Biochemist: The target is a DUF551 domain-containing protein, or one domain of it. Its site is a mostly helical surface of hydrophobic side chains bordered by charged ones, and the binder is a 94-residue minibinder.

Target: MKHVKELLKKYIEADNQILEERDAFVTFRELINELQEAIEQDEKENGWIPVSERLPEDEKEYLVTLEKVHGTPEKLYGIANYLKFGDAGYWNEKKYGYLEWDKYSDGHGGTRMYKVIAWTPLPELYKEDRS

Starting binder: GDDDDEDARRRRGLPDPMFDKVMDDLREVIRGDPGGEKRRKRAKKIADDPKATKKDVLEFLKDMLKLLEKMKPKAPKMMKFQIDAVEKSIKILQ

Structural biologist: All structures and binding effects here are computed, not measured. Each candidate mutates the binder and is compared with the baseline, the best design so far.

Biochemist: In I30M+K44V+A47L, the original I30 rests against target A24, F25 and F28, K44 grazes target I12, and A47 meets target L8 and K9. Is this candidate predicted to be a stronger binder?

Structural biologist: No, it's predicted to be much weaker. L47 adds target K5 and V44 stays peripheral, while M30 trades target A24 and F28 for I18. The larger side chains may fit poorly, but no mutation is isolated.

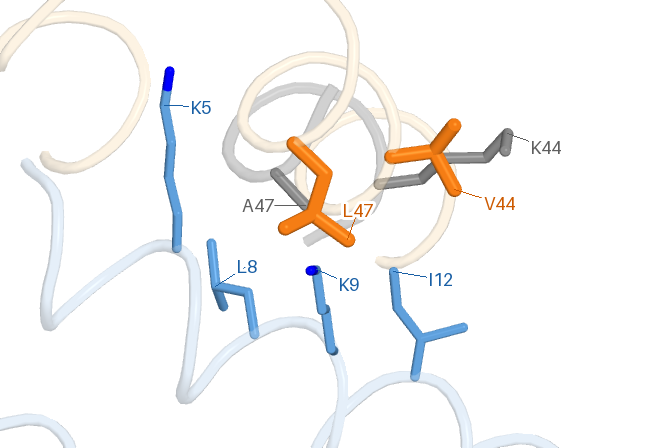
A47L and K44V beside target K5, L8, K9 and I12, with old side chains gray, new ones orange and target residues blue. Throughout, dashed lines are the polar contacts of just the one model drawn; the text follows the consensus of the predictions, so the two can differ.

Biochemist: L68, in helix 4, lies against target F28 and I32. Which is predicted to bind more tightly, L68Q or the baseline?

Structural biologist: The baseline, in the prediction. Glutamine loses target F28 and only brushes I32; a polar amide probably suits this hydrophobic patch poorly.

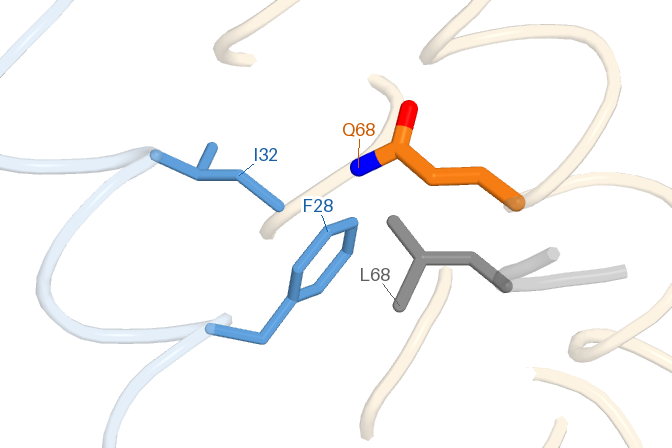
L68Q beside target F28 and I32.

Biochemist: G36, in helix 3, has no lasting target contact. Is G36R enhancing, neutral or detrimental?

Structural biologist: Enhancing for predicted affinity, so it becomes the baseline. Arginine forms a salt bridge with target D15, hydrogen-bonds to its backbone and leans on target L19. Its reach and charge likely both help.

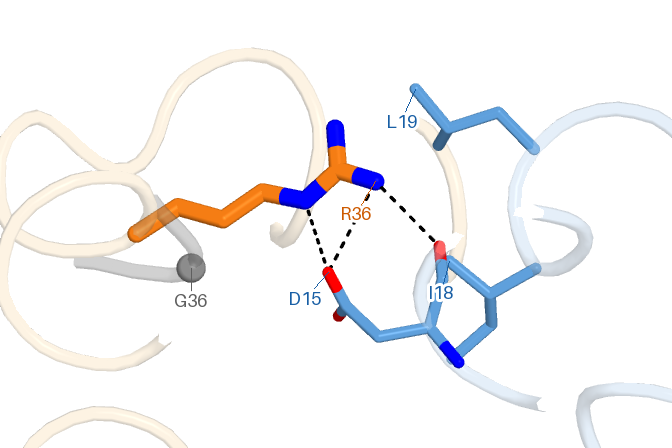
G36R beside target D15, I18 and L19.

Biochemist: What would you expect from R31T+F60Y+F81R+I92K? R31 touches target L19, F60 covers target L8, Y11 and L35, F81 grazes target N33, and I92 meets target I39 and E40.

Structural biologist: I'd expect much weaker binding. The binder shifts, Y60 keeps only target L8, and the other three make little or no contact. Added polarity at binder positions 60 and 92 may spoil hydrophobic packing.

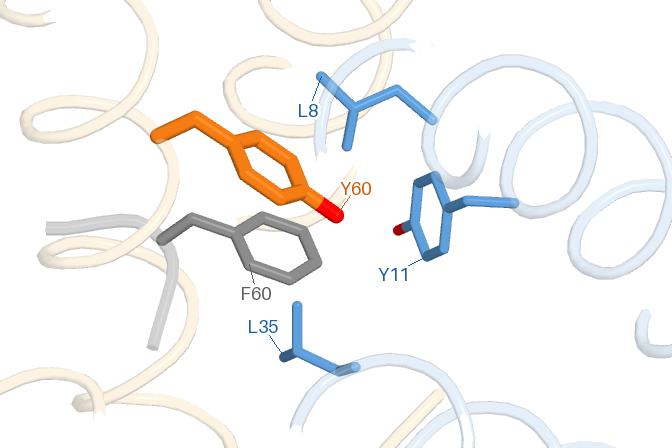
F60Y beside target L8, Y11 and L35.

Biochemist: Would D20E+R36K+D49M+Q82L be worth keeping? D20 and R36 pair with target R22 and D15 respectively, the loop backbone at D49 bonds to target K5, and Q82 contacts target R29, I32 and N33.

Structural biologist: No, predicted binding declines sharply. No reliable bound arrangement emerges, so disruption of several polar contacts is only a possible cause.

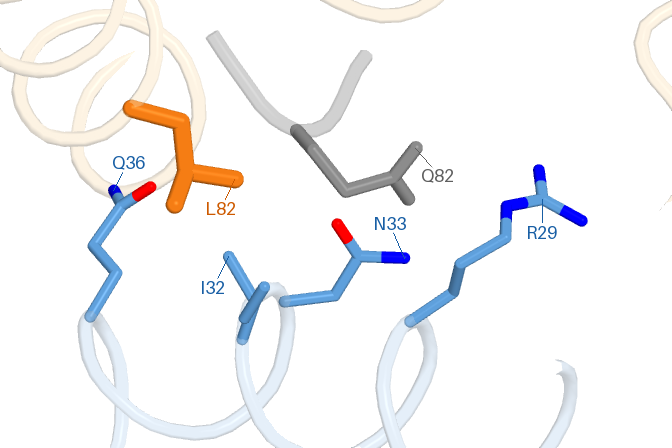
Q82L laid onto the baseline's pose, beside target R29, I32, N33 and Q36.

Biochemist: Q82, in helix 5, hydrogen-bonds to target R29 and N33. Is Q82E alone expected to make a stronger binder?

Structural biologist: No, it's predicted to bind about as well, and isn't kept. Glutamate makes a salt bridge with target R29 and still bonds to N33, perhaps exchanging one good polar contact for another.

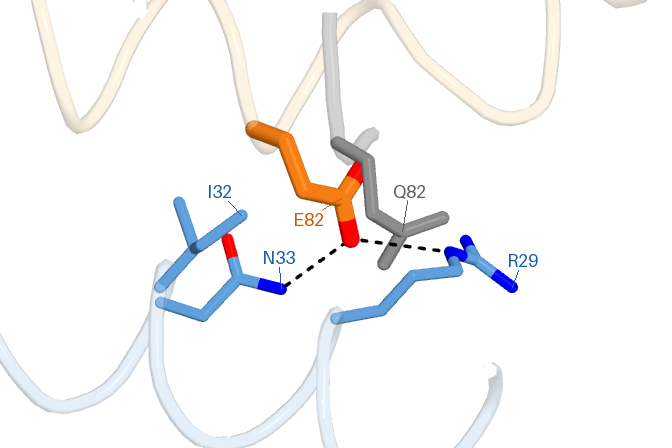
Q82E beside target R29, I32 and N33.

Biochemist: E6, in helix 1, has no stable target partner. Which is expected to bind more tightly, E6R or the baseline?

Structural biologist: Neither; their predictions look equivalent, and the baseline stays. Arginine finds no partner either, which probably explains why reversing the charge matters little.

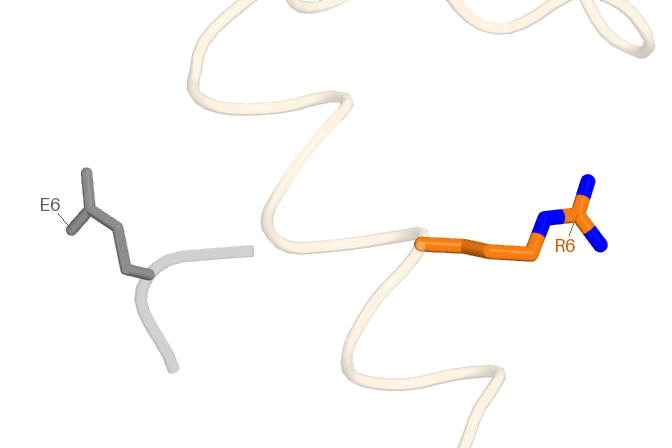
E6R with the old binder laid onto the new pose and no target residue near enough to draw.

Biochemist: How would you classify R10L+M23Q+Q82E? R10 has no persistent contact, M23 rests on target F25, and Q82 bonds to target R29 and N33.

Structural biologist: Enhancing, as modelled, and all three carry forward. L10 grazes target R29, Q23 retains target F25, and E82 pairs with target R29. Binder D24 also gains a salt bridge to target R22. Since Q82E alone is neutral, the gain likely needs at least one of the others.

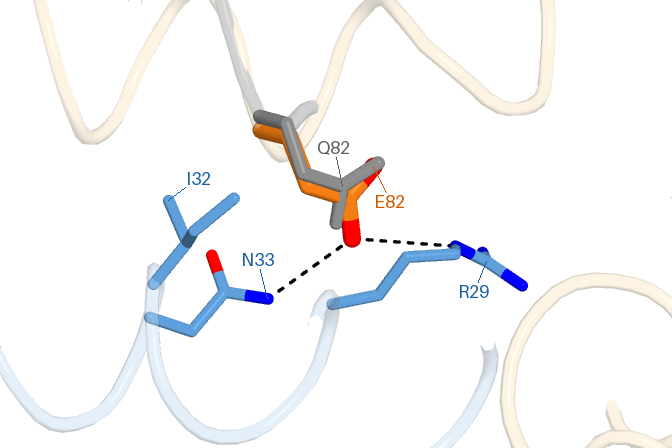
Q82E with target R29, I32 and N33.

Biochemist: What should L10W+R27L+R31K+F81L do? R27 bonds to the target backbone at I18 and L19, R31 touches target L19, and L10 and F81 skim target R29 and N33 respectively.

Structural biologist: Weaken binding, the prediction suggests. L27 touches target I18 and F25, but its side chain cannot hydrogen-bond, a plausible cost. K31 and L81 keep similar contacts, and W10 finds no steady one.

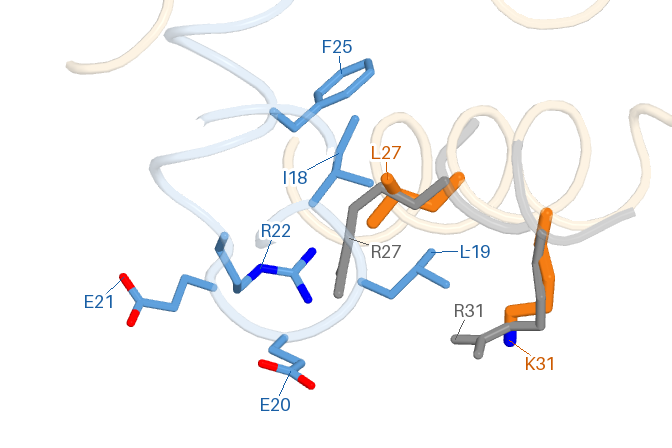
R27L and R31K beside target I18, L19, R22 and F25.

Biochemist: R39, in helix 3, only brushes target Y11. Would R39P be worth adopting?

Structural biologist: No, computed binding falls steeply. Proline still brushes target Y11, but binder R36 loses target L19 and binder I46 loses its bond to target K5. Proline lacks a backbone amide hydrogen and probably distorts the helix carrying them.

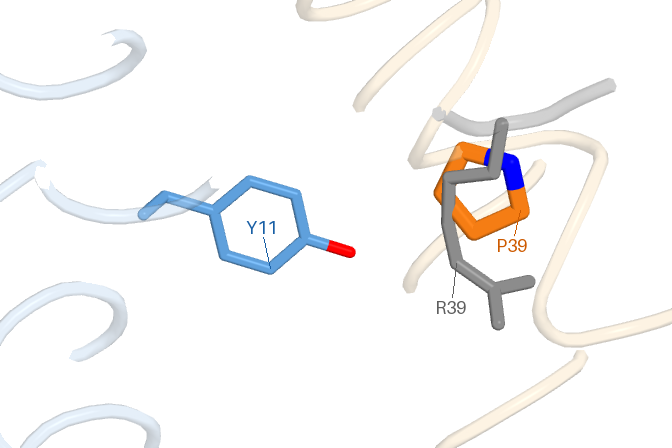
R39P near target Y11, with the old binder laid onto the new pose.

Biochemist: Is L10Q+V57A+F60L+M71E expected to be a stronger binder? L10 grazes target R29. Along helix 4, V57 meets target V4, F60 covers target L8, Y11 and L35, and M71 touches target F25.

Structural biologist: No, it's predicted to be far weaker, with no dependable placement on the target. Shrinking two hydrophobic side chains and charging another could be responsible.

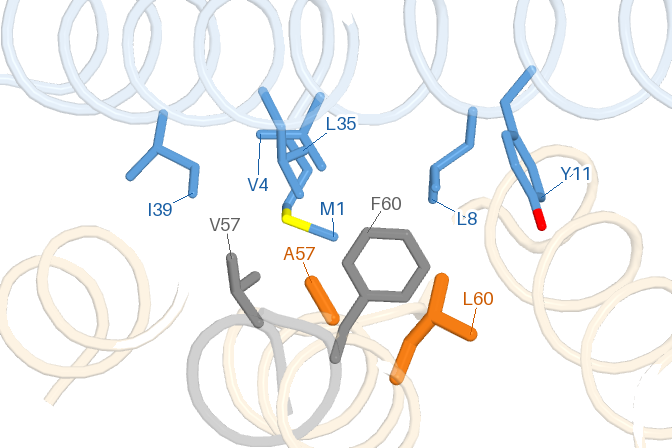
F60L and V57A with target V4, L8, Y11 and L35.

Biochemist: Which is predicted to bind more tightly, D20F+A43M+E82L+K88R or the baseline? D20 and E82 pair with target R22 and R29 respectively, A43 meets target Y11 and I12, and K88 touches target Q36.

Structural biologist: The baseline is expected to. M43 touches more of the target, but R88 only skims target Q36, and neither F20 nor L82 can form a salt bridge. Those losses may outweigh the added packing.

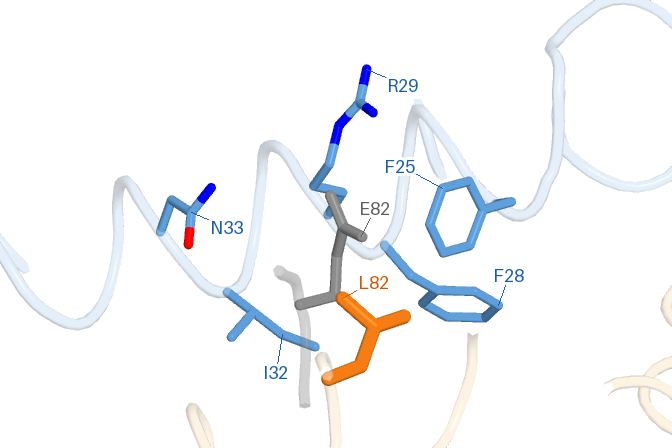
E82L beside target F25, R29, I32 and N33.

Biochemist: Is E6R+I46V+P73K+A85N enhancing, neutral or detrimental? E6 and P73 lack steady contacts, I46 engages target K5 and L8, and A85, in helix 5, skims target I32, N33 and Q36.

Structural biologist: Enhancing in the prediction, making this the baseline. N85 settles against target N33 and Q36 and hydrogen-bonds to their backbone. V46 preserves the old contacts, while R6 and K73 remain unengaged. Asparagine is a plausible contributor, though it isn't tested alone.

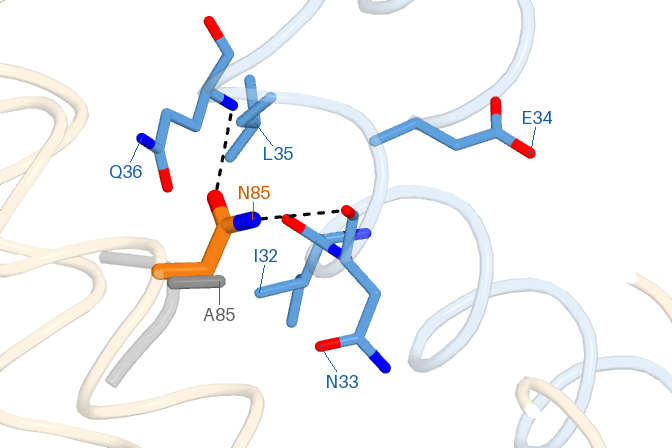
A85N beside target I32, N33 and Q36.

Biochemist: What would you expect of T53F+F60M+M64I+I92D? T53 grazes target M1, F60 meets target L8 and Y11, M64 meets target Y11, F28 and I32, and I92 lies against target I39 and E40.

Structural biologist: Much weaker predicted binding, without a trustworthy complex to inspect. Aspartate might repel target E40, and reshaping helix 4's hydrophobic face might loosen the fit.

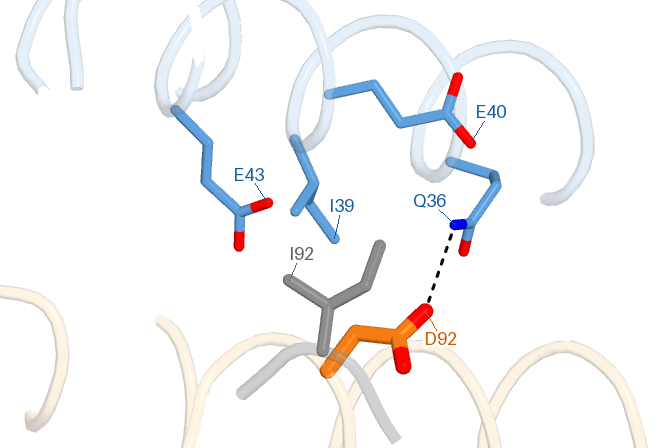
I92D with target Q36, I39, E40 and E43.

Biochemist: R31, in helix 2, now touches target L19 and bonds to its backbone. Would R31L be worth keeping?

Structural biologist: No, modelled binding declines greatly. Leucine nestles against target I18 and L19, but the hydrogen bond disappears. Hydrophobic contact apparently cannot replace arginine's long polar reach.

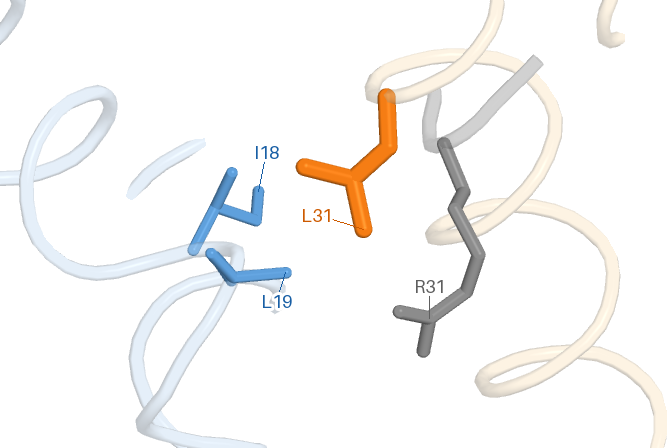
R31L beside target I18 and L19.

Biochemist: One helical turn away, R27 bonds to the target backbone at I18 and L19 and lies against target R22 and F25. Is R27A predicted to be a stronger binder?

Structural biologist: No, it's computed to be much weaker. Alanine scarcely reaches target I18 and L19. Arginine's bonds and packing seem to outweigh any repulsion from target R22.

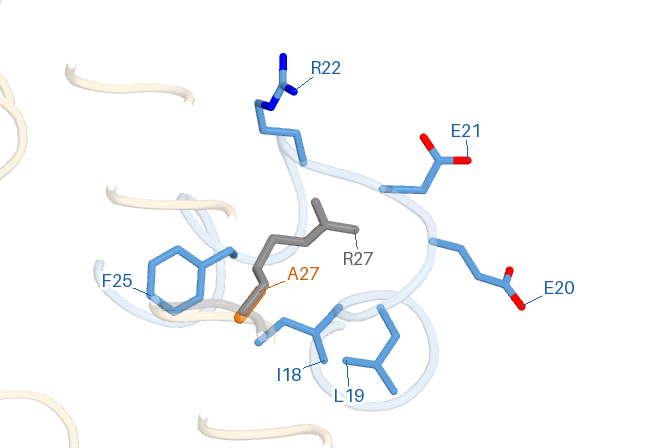
R27A beside target I18, L19, R22 and F25.

Biochemist: Which is expected to bind more tightly, L26D+A43S+A47F+M64E or the baseline? L26 touches target F25, A43 target Y11 and I12, A47 target L8 and K9, and M64 target Y11, F28 and I32.

Structural biologist: The baseline, by a wide predicted margin. The candidate has no convincing bound position. Acidic groups facing aromatic rings, or crowding by binder F47, are possible causes.

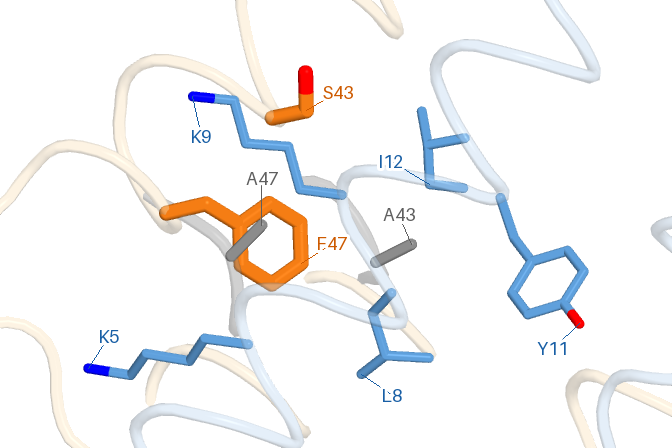
A47F and A43S with target L8, K9, Y11 and I12.

Biochemist: T53, in a loop, lightly touches target M1. How would you classify T53G?

Structural biologist: Neutral for predicted affinity, so it isn't adopted. Glycine makes similarly faint contact, suggesting the threonine side chain contributes little.

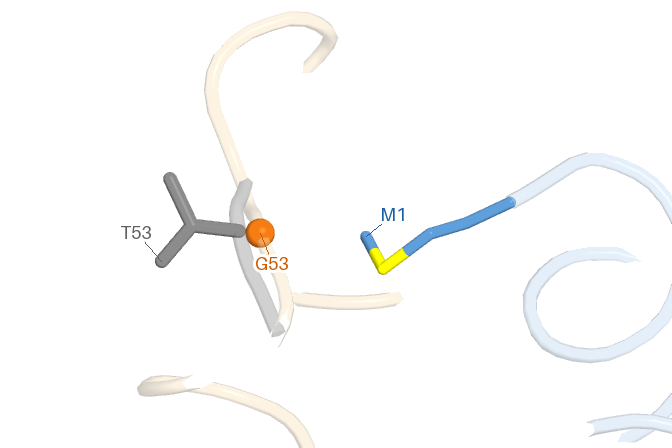
T53G near target M1, with the old binder laid onto the new pose.

Biochemist: Which design is best overall?

Structural biologist: The one carrying E6R+R10L+M23Q+G36R+I46V+P73K+Q82E+A85N. It is predicted to bind far better than the start, with a confidently modelled interface.

Final binder: GDDDDRDARLRRGLPDPMFDKVQDDLREVIRGDPGREKRRKRAKKVADDPKATKKDVLEFLKDMLKLLEKMKKKAPKMMKFEIDNVEKSIKILQ

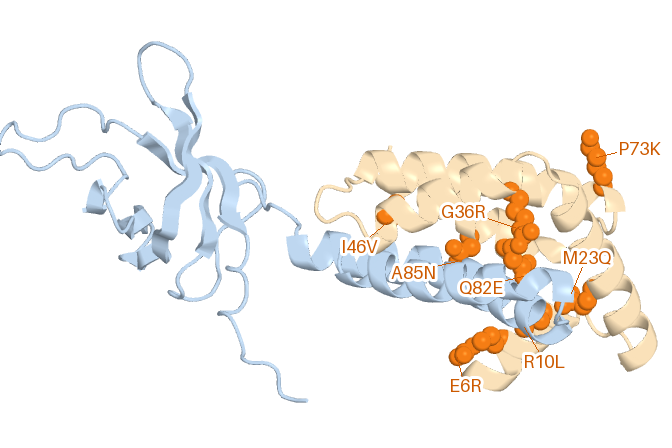
The final complex, with the target pale blue, the binder pale orange and side chains that differ from the start as orange spheres.

Biochemist: So what does this target want from a binder?

Structural biologist: The predictions favor a hydrophobic center: binder L26, I30, F60, M64, L68 and M71 against target L8, Y11, F25, F28 and I32, with binder I92 on target I39. Small alanines at binder positions 43 and 47 seem suitable, though much of this evidence comes from combined mutations.

Around that center, they favor binder arginines at 27, 31 and 36, reaching target D15 and the target backbone at I18 and L19; each is supported by a single mutation. Less certainly, they favor binder D20 and D24 near target R22, glutamine or glutamate at binder position 82 near target R29, and binder N85 beside target N33 and Q36. They disfavor polar or charged replacements at those hydrophobic positions, proline within helix 3, and trading hydrogen bonds at the rim for hydrophobic contact.